The target is a bacterial HNH endonuclease, with this sequence: MRTKNAKAISAAEGRYLAMVKRMPCAVCSKPATEAEPSEAHHIEQGLHFTAIPLCDDCHRGSFNGIHGQRRIWSVLKKTELSCLNETIRALQS

The starting binder is a nanobody, numbered sequentially along its chain: EVQLLESGGGEVQPGGSLRLSCAASGFTSIPLLMSWYRQAPGKQREWVSTIILDEFTFYAESVKGRFTISRDNAKNTLYLQMSSLRAEDTAVYYCATNKDTGKIYYADDYDYWGQGTLVTVKP

In silico complex, binder last:
Amino acid sequence: MRTKNAKAISAAEGRYLAMVKRMPCAVCSKPATEAEPSEAHHIEQGLHFTAIPLCDDCHRGSFNGIHGQRRIWSVLKKTELSCLNETIRALQS
Amino acid sequence: EVQLLESGGGEVQPGGSLRLSCAASGFTSIPLLMSWYRQAPGKQREWVSTIILDEFTFYAESVKGRFTISRDNAKNTLYLQMSSLRAEDTAVYYCATNKDTGKIYYADDYDYWGQGTLVTVKP
């Protein structure tokens, strides 16, 4: 149950998060499917328009994940901000 | 001129194996990301596998453990080793790549596609 003081996700923020989950991984381009959607990784917690689409491996994988050793991020020279830029660019097309 | 040319398709019995090749030419530098897609008759094109450099590999759940993607950068050739083939693997297989690997690519956004090679798994 949400309290009156809880900050609710706006309709616009909800639409953005839903779109992000349907986008390919911003790092490896693995497609999102209904069975395996992309995960919405927030660059800054609470700022929903900072979410980027990541597959499980690039998000939480021990070797490749942003929360792990970040191997694929380093090899491809990608950062959270560069992925956000490309996420916004993809949504503008 | 950039070209992708698939080969290695054919008819095979269930449980059999095939190796598909995709020869890439006309690139000024080796593409970082290359993918296989497939399209069965009457179905939408479906992602199969992606390789980034010769190091990072990703697979659709339906082929994981049965298919292996690889590439030979000296020959600029992408491969798909298929084993334990099933009837549902019957499709035209396409290789695809992009000139700008920094972007996020949907299936319909790939810059370059091959002509496809037919794989038929007999009942």

Every structure and every effect on binding described here comes from computation, not experiment.

## Phe58→Ile

In the starting design, which is the first baseline, Phe58 of the binder's CDR2 loop rests against target Cys28, Asp57 and Ile72. Changing it to isoleucine seems inconsequential for predicted binding, so the baseline stays. Ile58 keeps Cys28 and trades the other partners for target Lys30, which may compensate.

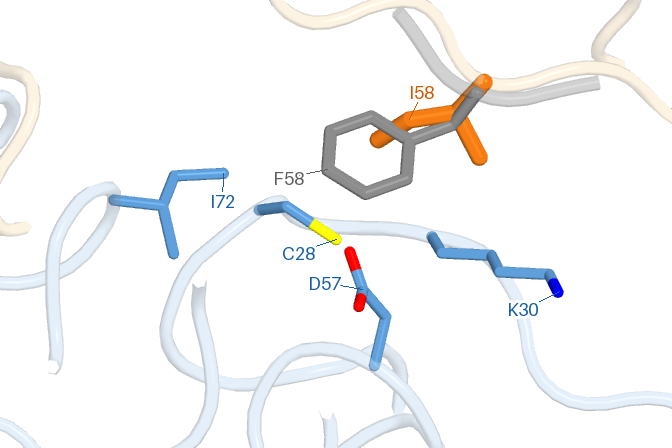
Phe58→Ile, with the old side chain in gray, the new one in orange, and target Cys28, Lys30, Asp57 and Ile72 in blue. Here and below, any dashes link polar atoms that lie close in one sampled model; the discussion ignores those that don't recur across predictions.

## Leu53→Asn/Phe56→His

Also in CDR2, Leu53 grazes target Val75, while Phe56 lies against target Asn64, Arg71, Ile72 and Val75. One would expect this mutant to bind far more weakly than the baseline. No reliable bound structure emerges. Both mutations add polarity beside hydrophobic target residues, a plausible cost, but their effects cannot be separated.

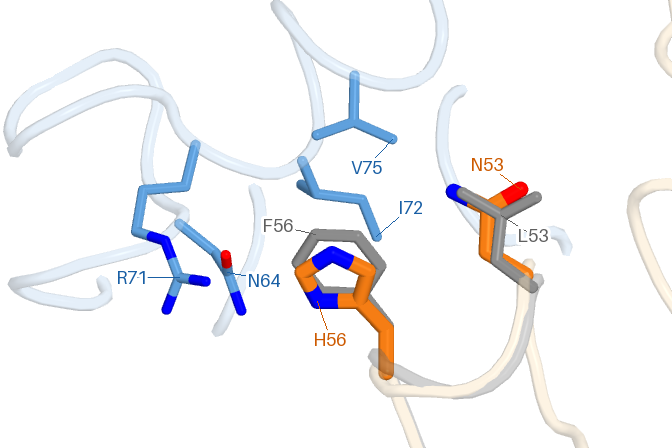
Leu53→Asn/Phe56→His laid onto the baseline pose, near target Asn64, Arg71, Ile72 and Val75.

## Thr101→Val/Tyr105→Asp

In the binder's CDR3, Thr101 just reaches target Lys78, and Tyr105 brushes target Pro24 and Ser29. With both mutations, binding is expected to fall far below the baseline. The new contacts are uncertain. Asp105 might be repelled by nearby target Glu86, or the loop might miss the hydroxyl of Thr101.

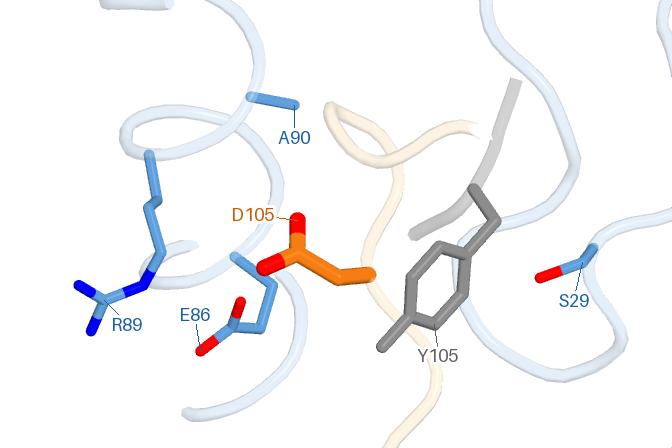
Tyr105→Asp laid onto the baseline pose, near target Ser29, Glu86, Arg89 and Ala90.

## Ile52→Phe/Thr101→Trp

Ile52 of CDR2 sits against target Cys28 and Leu76, and Thr101 has only its light contact with target Lys78. According to the prediction, this mutant binds much worse than the baseline. It cannot be placed on the target with confidence. Both side chains grow considerably, so crowding at the interface or within the binder is a possible cause.

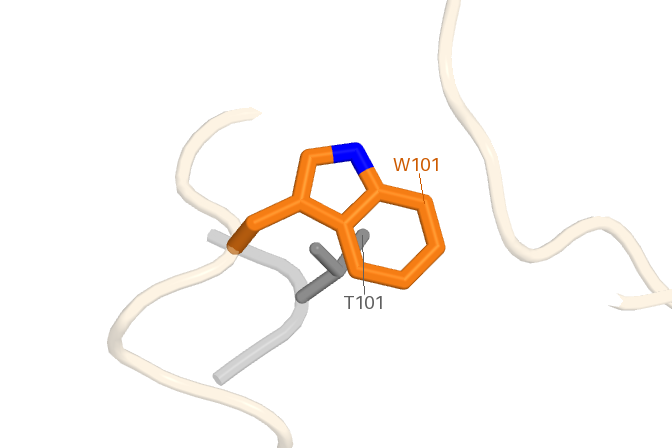
Thr101→Trp laid onto the baseline pose, with no target residue close enough to draw.

## Leu33→Ile/Tyr106→Gln

Leu33 of CDR1 skims target Cys28, and Tyr106 of CDR3 leans on target Pro24. Set against the baseline, the mutant comes out worse in predicted binding. Its bound position is uncertain. Aromatic rings often stack well on proline, so losing the tyrosine may matter, though the altered branching at position 33 could also contribute.

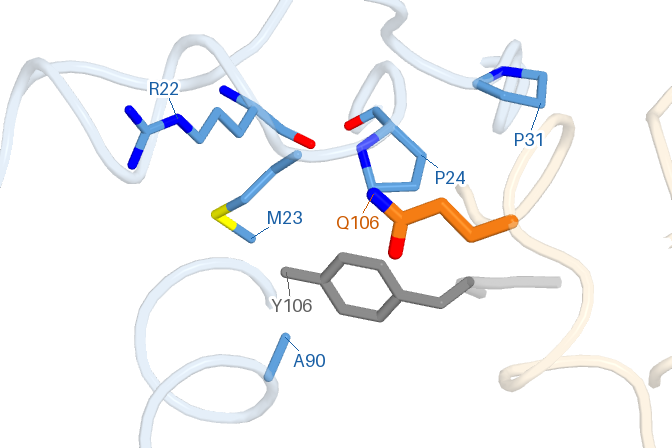
Tyr106→Gln laid onto the baseline pose, near target Arg22, Met23, Pro24, Pro31 and Ala90.

## Leu33→Asp/Phe56→Tyr

This pair puts a charge where Leu33 grazes target Cys28 and adds a hydroxyl to the ring that meets target Asn64, Arg71, Ile72 and Val75. Modeling suggests a large loss of affinity relative to the baseline. There is no dependable structure to inspect. Either polar group could be costly if it must shed water without finding a hydrogen-bond partner.

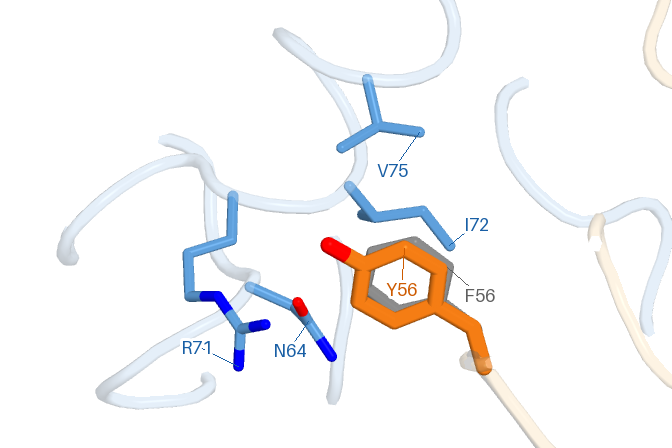
Phe56→Tyr laid onto the baseline pose, near target Asn64, Arg71, Ile72 and Val75.

## Phe56→Val

Here Phe56 changes alone, giving up its ring beside target Asn64, Arg71, Ile72 and Val75 for a short, branched side chain. Placed in the baseline, valine appears strongly unfavorable to predicted binding. The model finds no convincing pose. Valine is still hydrophobic, so the likely problem is that it cannot span the same surface.

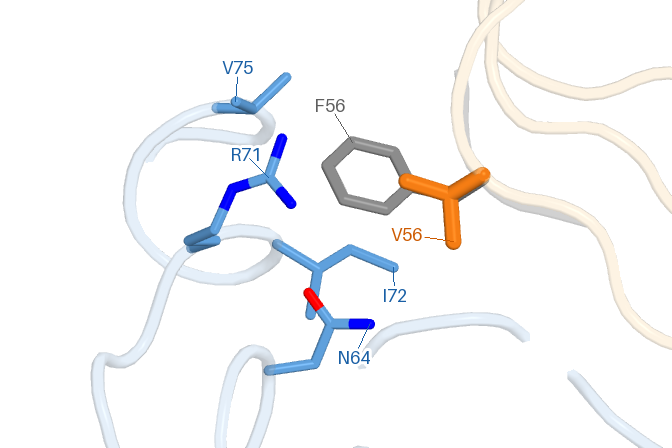
Phe56→Val laid onto the baseline pose, near target Asn64, Arg71, Ile72 and Val75.

## Phe56→Leu

Leucine offers more reach than valine toward the patch that Phe56 covers, around target Ile72 and Val75. One would expect this mutant to bind much more weakly than the baseline. Again the pose is unresolved. Together, these single mutants suggest that hydrophobicity is not enough and that the patch prefers a broad, flat ring.

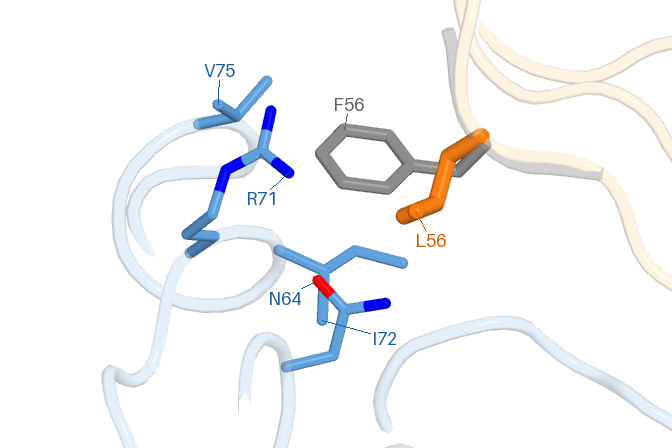
Phe56→Leu laid onto the baseline pose, near target Asn64, Arg71, Ile72 and Val75.

## Phe56→Pro/Phe58→Trp

These CDR2 phenylalanines share target Ile72, with Phe58 also reaching target Cys28 and Asp57. Once both are replaced, binding is expected to drop sharply from the baseline. No trustworthy contacts are available. Losing the ring at 56 could suffice, as the single mutants show, so this says little about tryptophan at 58.

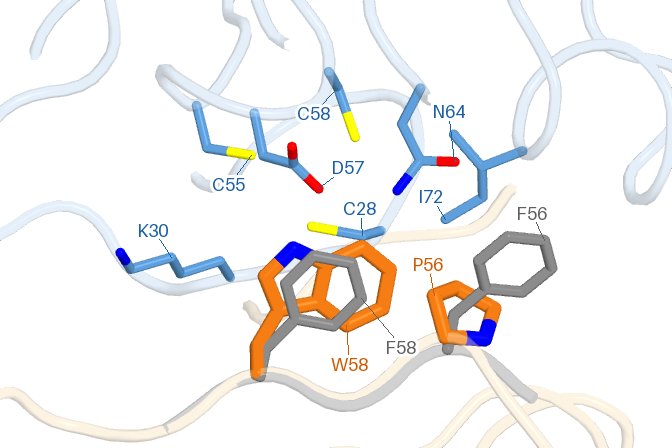
Phe56→Pro/Phe58→Trp laid onto the baseline pose, near target Cys28, Lys30, Cys55, Asp57, Cys58, Asn64 and Ile72.

## Leu53→Phe

Leu53, in marginal contact with target Val75, becomes a larger aromatic residue. The prediction has this mutant binding about as well as the baseline, which is kept. Phe53 now settles against Val75, and binder Phe58 picks up target Cys58. Extra contact in a model need not mean extra affinity.

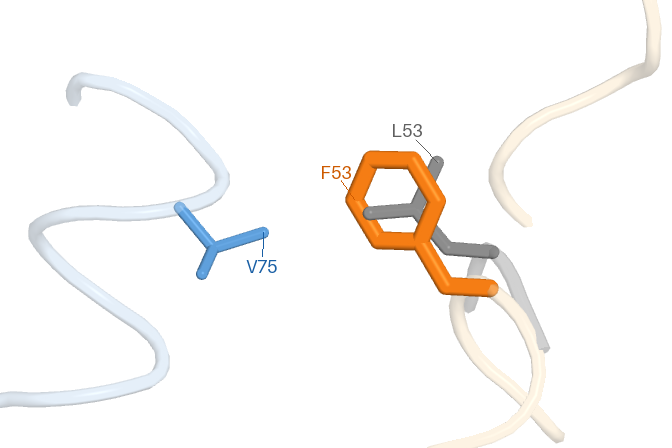
Leu53→Phe beside target Val75.

## Tyr105→Leu

Tyr105 of CDR3, which only brushes target Pro24 and Ser29, becomes smaller and aliphatic. Predicted binding is far better than for the baseline, and this mutant becomes the new baseline. Leu105 fits against target Ser29 and makes a backbone hydrogen bond to it. A leucine side chain cannot form hydrogen bonds, so it probably helps by letting the loop seat more closely.

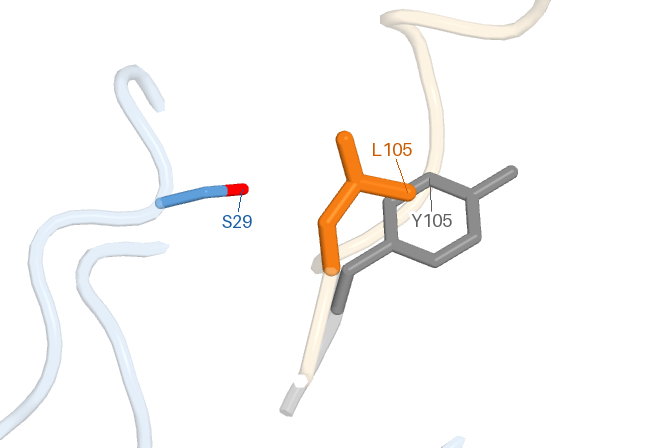
Tyr105→Leu beside target Ser29.

## Phe58→Ile alongside Leu105

With Leu105 in place, isoleucine again replaces the ring that contacts target Cys28, Asp57 and Ile72. Modeling suggests that the binder roughly retains its affinity, and the baseline is unchanged. Ile58 once more meets target Cys28 and Lys30. Elsewhere, binder Leu32 gains contact with target Leu76, while binder Lys64 loses a salt bridge to target Glu86. The same outcome in both backgrounds suggests that position 58 can do without a ring.

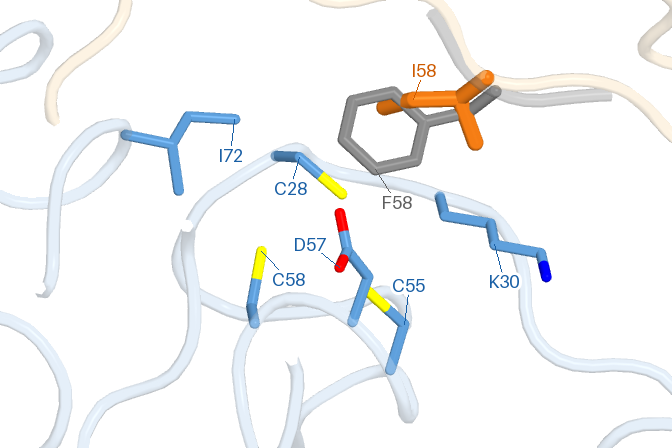
Phe58→Ile among target Cys28, Lys30, Cys55, Asp57, Cys58 and Ile72.

## Leu105→Arg

Leu105, with its packing and backbone hydrogen bond at target Ser29, gives way to a long, charged side chain. In the baseline, this mutation seems highly unfavorable to predicted binding. Both Ser29 interactions vanish, and Arg105 merely grazes target Pro24. The salt bridge from binder Lys64 to target Glu86 also goes. New contacts, from binder Leu32 to target Leu76 and from binder Ile104 and Tyr106 to target Met23, apparently cannot compensate. Like tyrosine, arginine may be too large for the loop to seat.

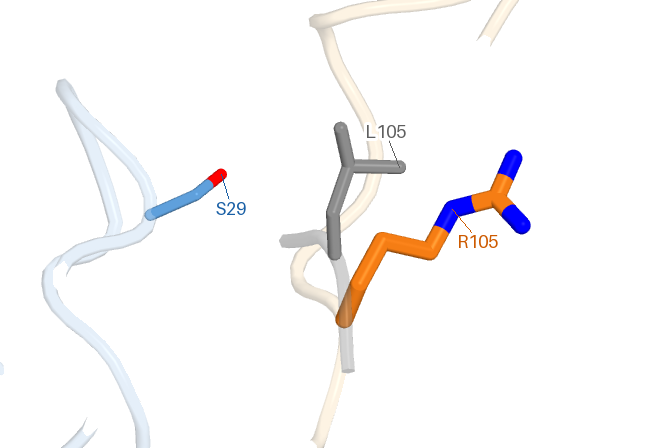
Leu105→Arg beside target Ser29.

## Ser29→Phe

The binder's own Ser29, in CDR1, has no consistent contact with the target. One would expect the phenylalanine mutant to bind more tightly than the baseline, and it is carried forward with Leu105. Phe29 makes no consistent contact either, so the contacts do not explain the gain. An effect on loop shape is conceivable.

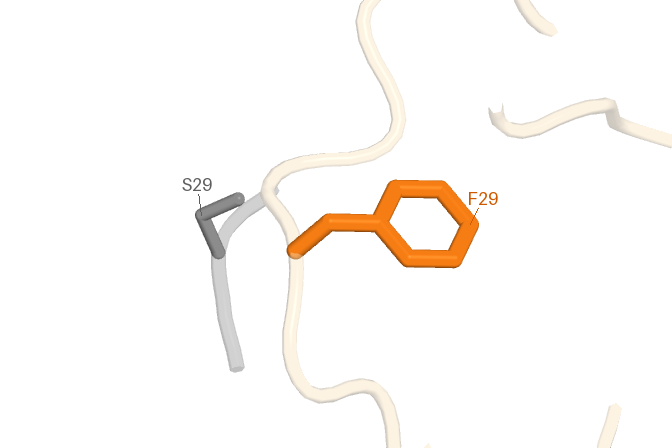
Binder Ser29→Phe, with no target residue close enough to draw.

## Lys103→Arg/Leu105→Tyr

Lys103 of CDR3 lightly touches target Ser29, Lys78 and Glu86, while Leu105 is packed and hydrogen-bonded against target Ser29. With this pair, binding is expected to decrease from the baseline. Arg103 keeps the same faint contacts, but Tyr105 loses the hydrogen bond and only brushes target Pro24 and Ser29. Binder Glu55 gains a salt bridge to target Arg71. The earlier single mutant makes the return to tyrosine the likelier cause.

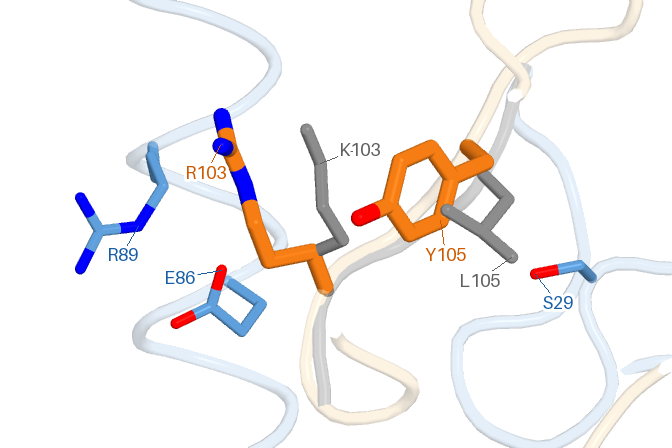
Lys103→Arg/Leu105→Tyr near target Ser29, Glu86 and Arg89.

## Leu53→Gln/Gly102→Leu

In the current baseline, Leu53 rests on target Val75, and Gly102 of CDR3 scarcely reaches target Lys78 and Glu86. According to the prediction, this mutant binds better, so both mutations join the baseline. Gln53 keeps the Val75 contact, and Leu102 lies against Lys78. Lysine's long hydrocarbon stem makes a reasonable partner for leucine, which may explain the gain, although neither mutation is tested alone.

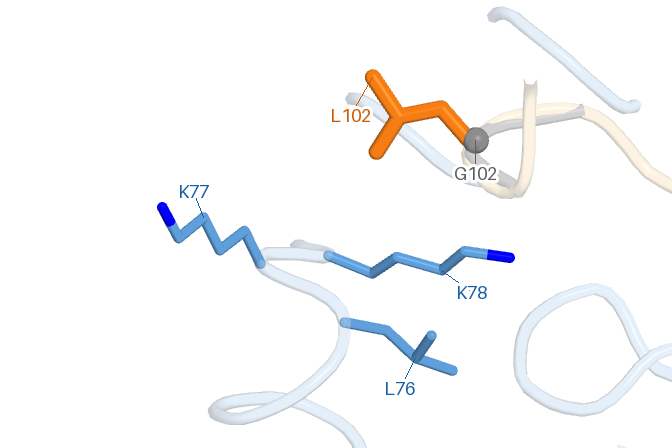
Gly102→Leu near target Leu76, Lys77 and Lys78.

## Ile104→Met

Ile104 of CDR3 nestles among target Pro24, Ala26, Glu86 and Thr87. With methionine there, predicted binding ranks below the baseline. Yet Met104 keeps those partners, adds target Met23 and Pro53, and forms a backbone hydrogen bond to Glu86, while further contacts appear elsewhere. The contacts therefore do not explain the loss. Perhaps flexible methionine pays more to be held still than branched isoleucine does.

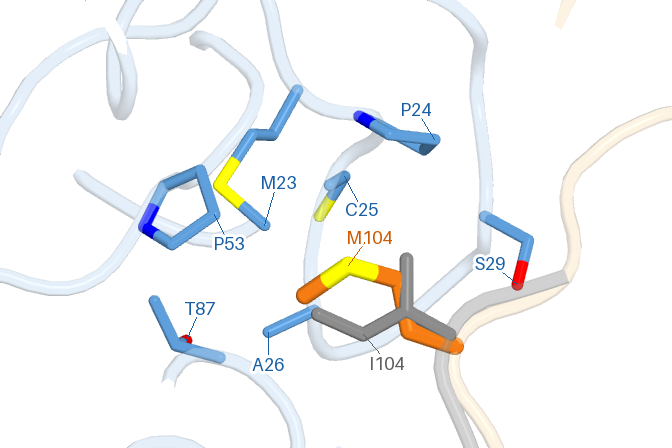
Ile104→Met among target Met23, Pro24, Cys25, Ala26, Ser29, Pro53 and Thr87.

## Tyr59→Phe

Tyr59 of CDR2, in slight contact with target Lys30, loses its hydroxyl. Modeling suggests that affinity is about unchanged, and the baseline keeps tyrosine. Phe59 touches Lys30 just as lightly, so the hydroxyl probably contributes little.

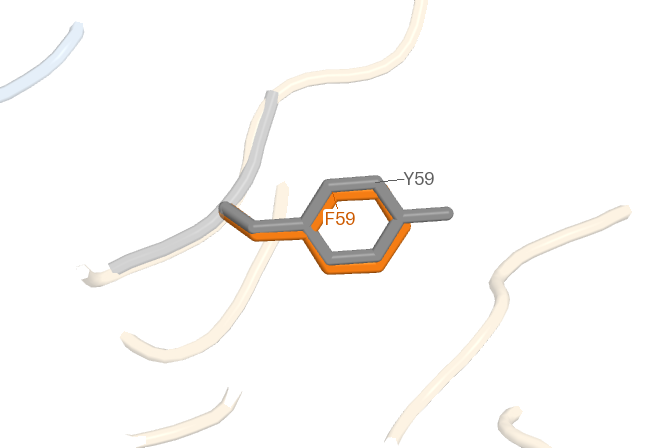
Tyr59→Phe, with no target residue close enough to draw.

## Leu33→Gln

Leu33 of CDR1, which only skims target Cys28, becomes a polar amide. Introduced into the baseline, glutamine appears very unfavorable to predicted binding and is not kept. Gln33 does form a hydrogen bond to the backbone of Cys28, so the contacts alone do not account for the result. That bond may not repay the cost of stripping water from the amide, or leucine may support the neighboring loops.

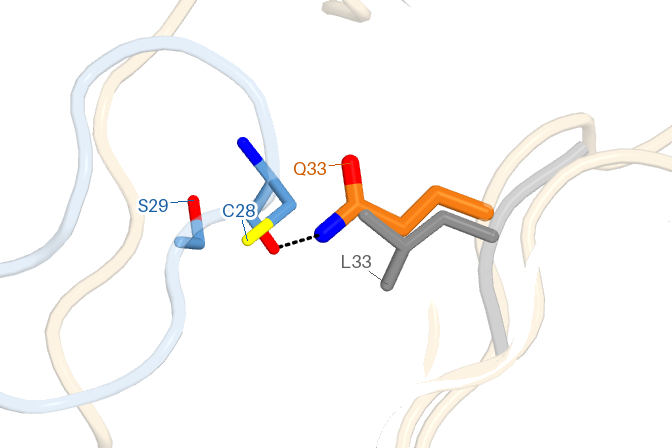
Leu33→Gln near target Cys28 and Ser29.

## The resulting design

The best design overall carries Ser29→Phe/Leu53→Gln/Gly102→Leu/Tyr105→Leu. It is predicted to bind far better than the start, and its interface is modeled with confidence.

Its sequence is: EVQLLESGGGEVQPGGSLRLSCAASGFTFIPLLMSWYRQAPGKQREWVSTIIQDEFTFYAESVKGRFTISRDNAKNTLYLQMSSLRAEDTAVYYCATNKDTLKILYADDYDYWGQGTLVTVKP

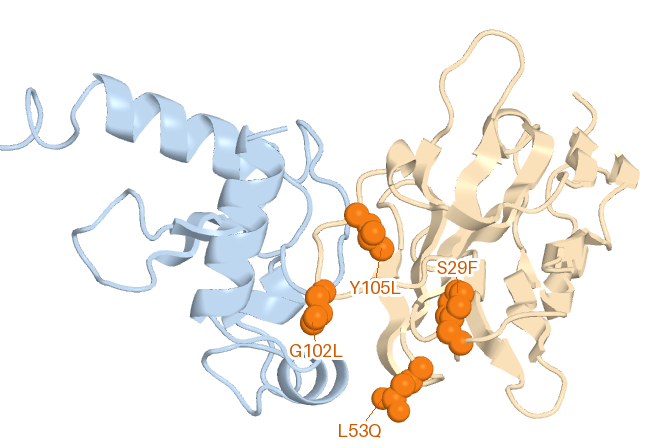
The final complex, with the target in pale blue, the binder in pale orange, and the side chains that differ from the start as orange spheres.

## What the target wants

The predictions favor a largely hydrophobic interface built on CDR2 and CDR3. In CDR2, they favor phenylalanine at 56, against target Asn64, Arg71, Ile72 and Val75. Beside it, binder Ile52 contacts target Cys28 and Leu76. Position 58 accepts either phenylalanine or isoleucine, and 53 and 59 also allow some variation.

In CDR3, they favor leucine at 105, with its backbone hydrogen bond to target Ser29, and isoleucine over methionine at 104. Binder Leu102 against target Lys78 and binder Tyr106 against target Pro24 look worth keeping, though the evidence comes from paired mutations. In CDR1, they favor Phe29 and Leu33 despite little or no direct contact.

The changes to avoid, as modeled, are smaller aliphatic residues at 56, tyrosine or arginine at 105, and polar residues at 33. Enlarging 52 and 101 together also fares badly. Added contacts or hydrogen bonds alone are a poor guide to which mutant the predictions will prefer.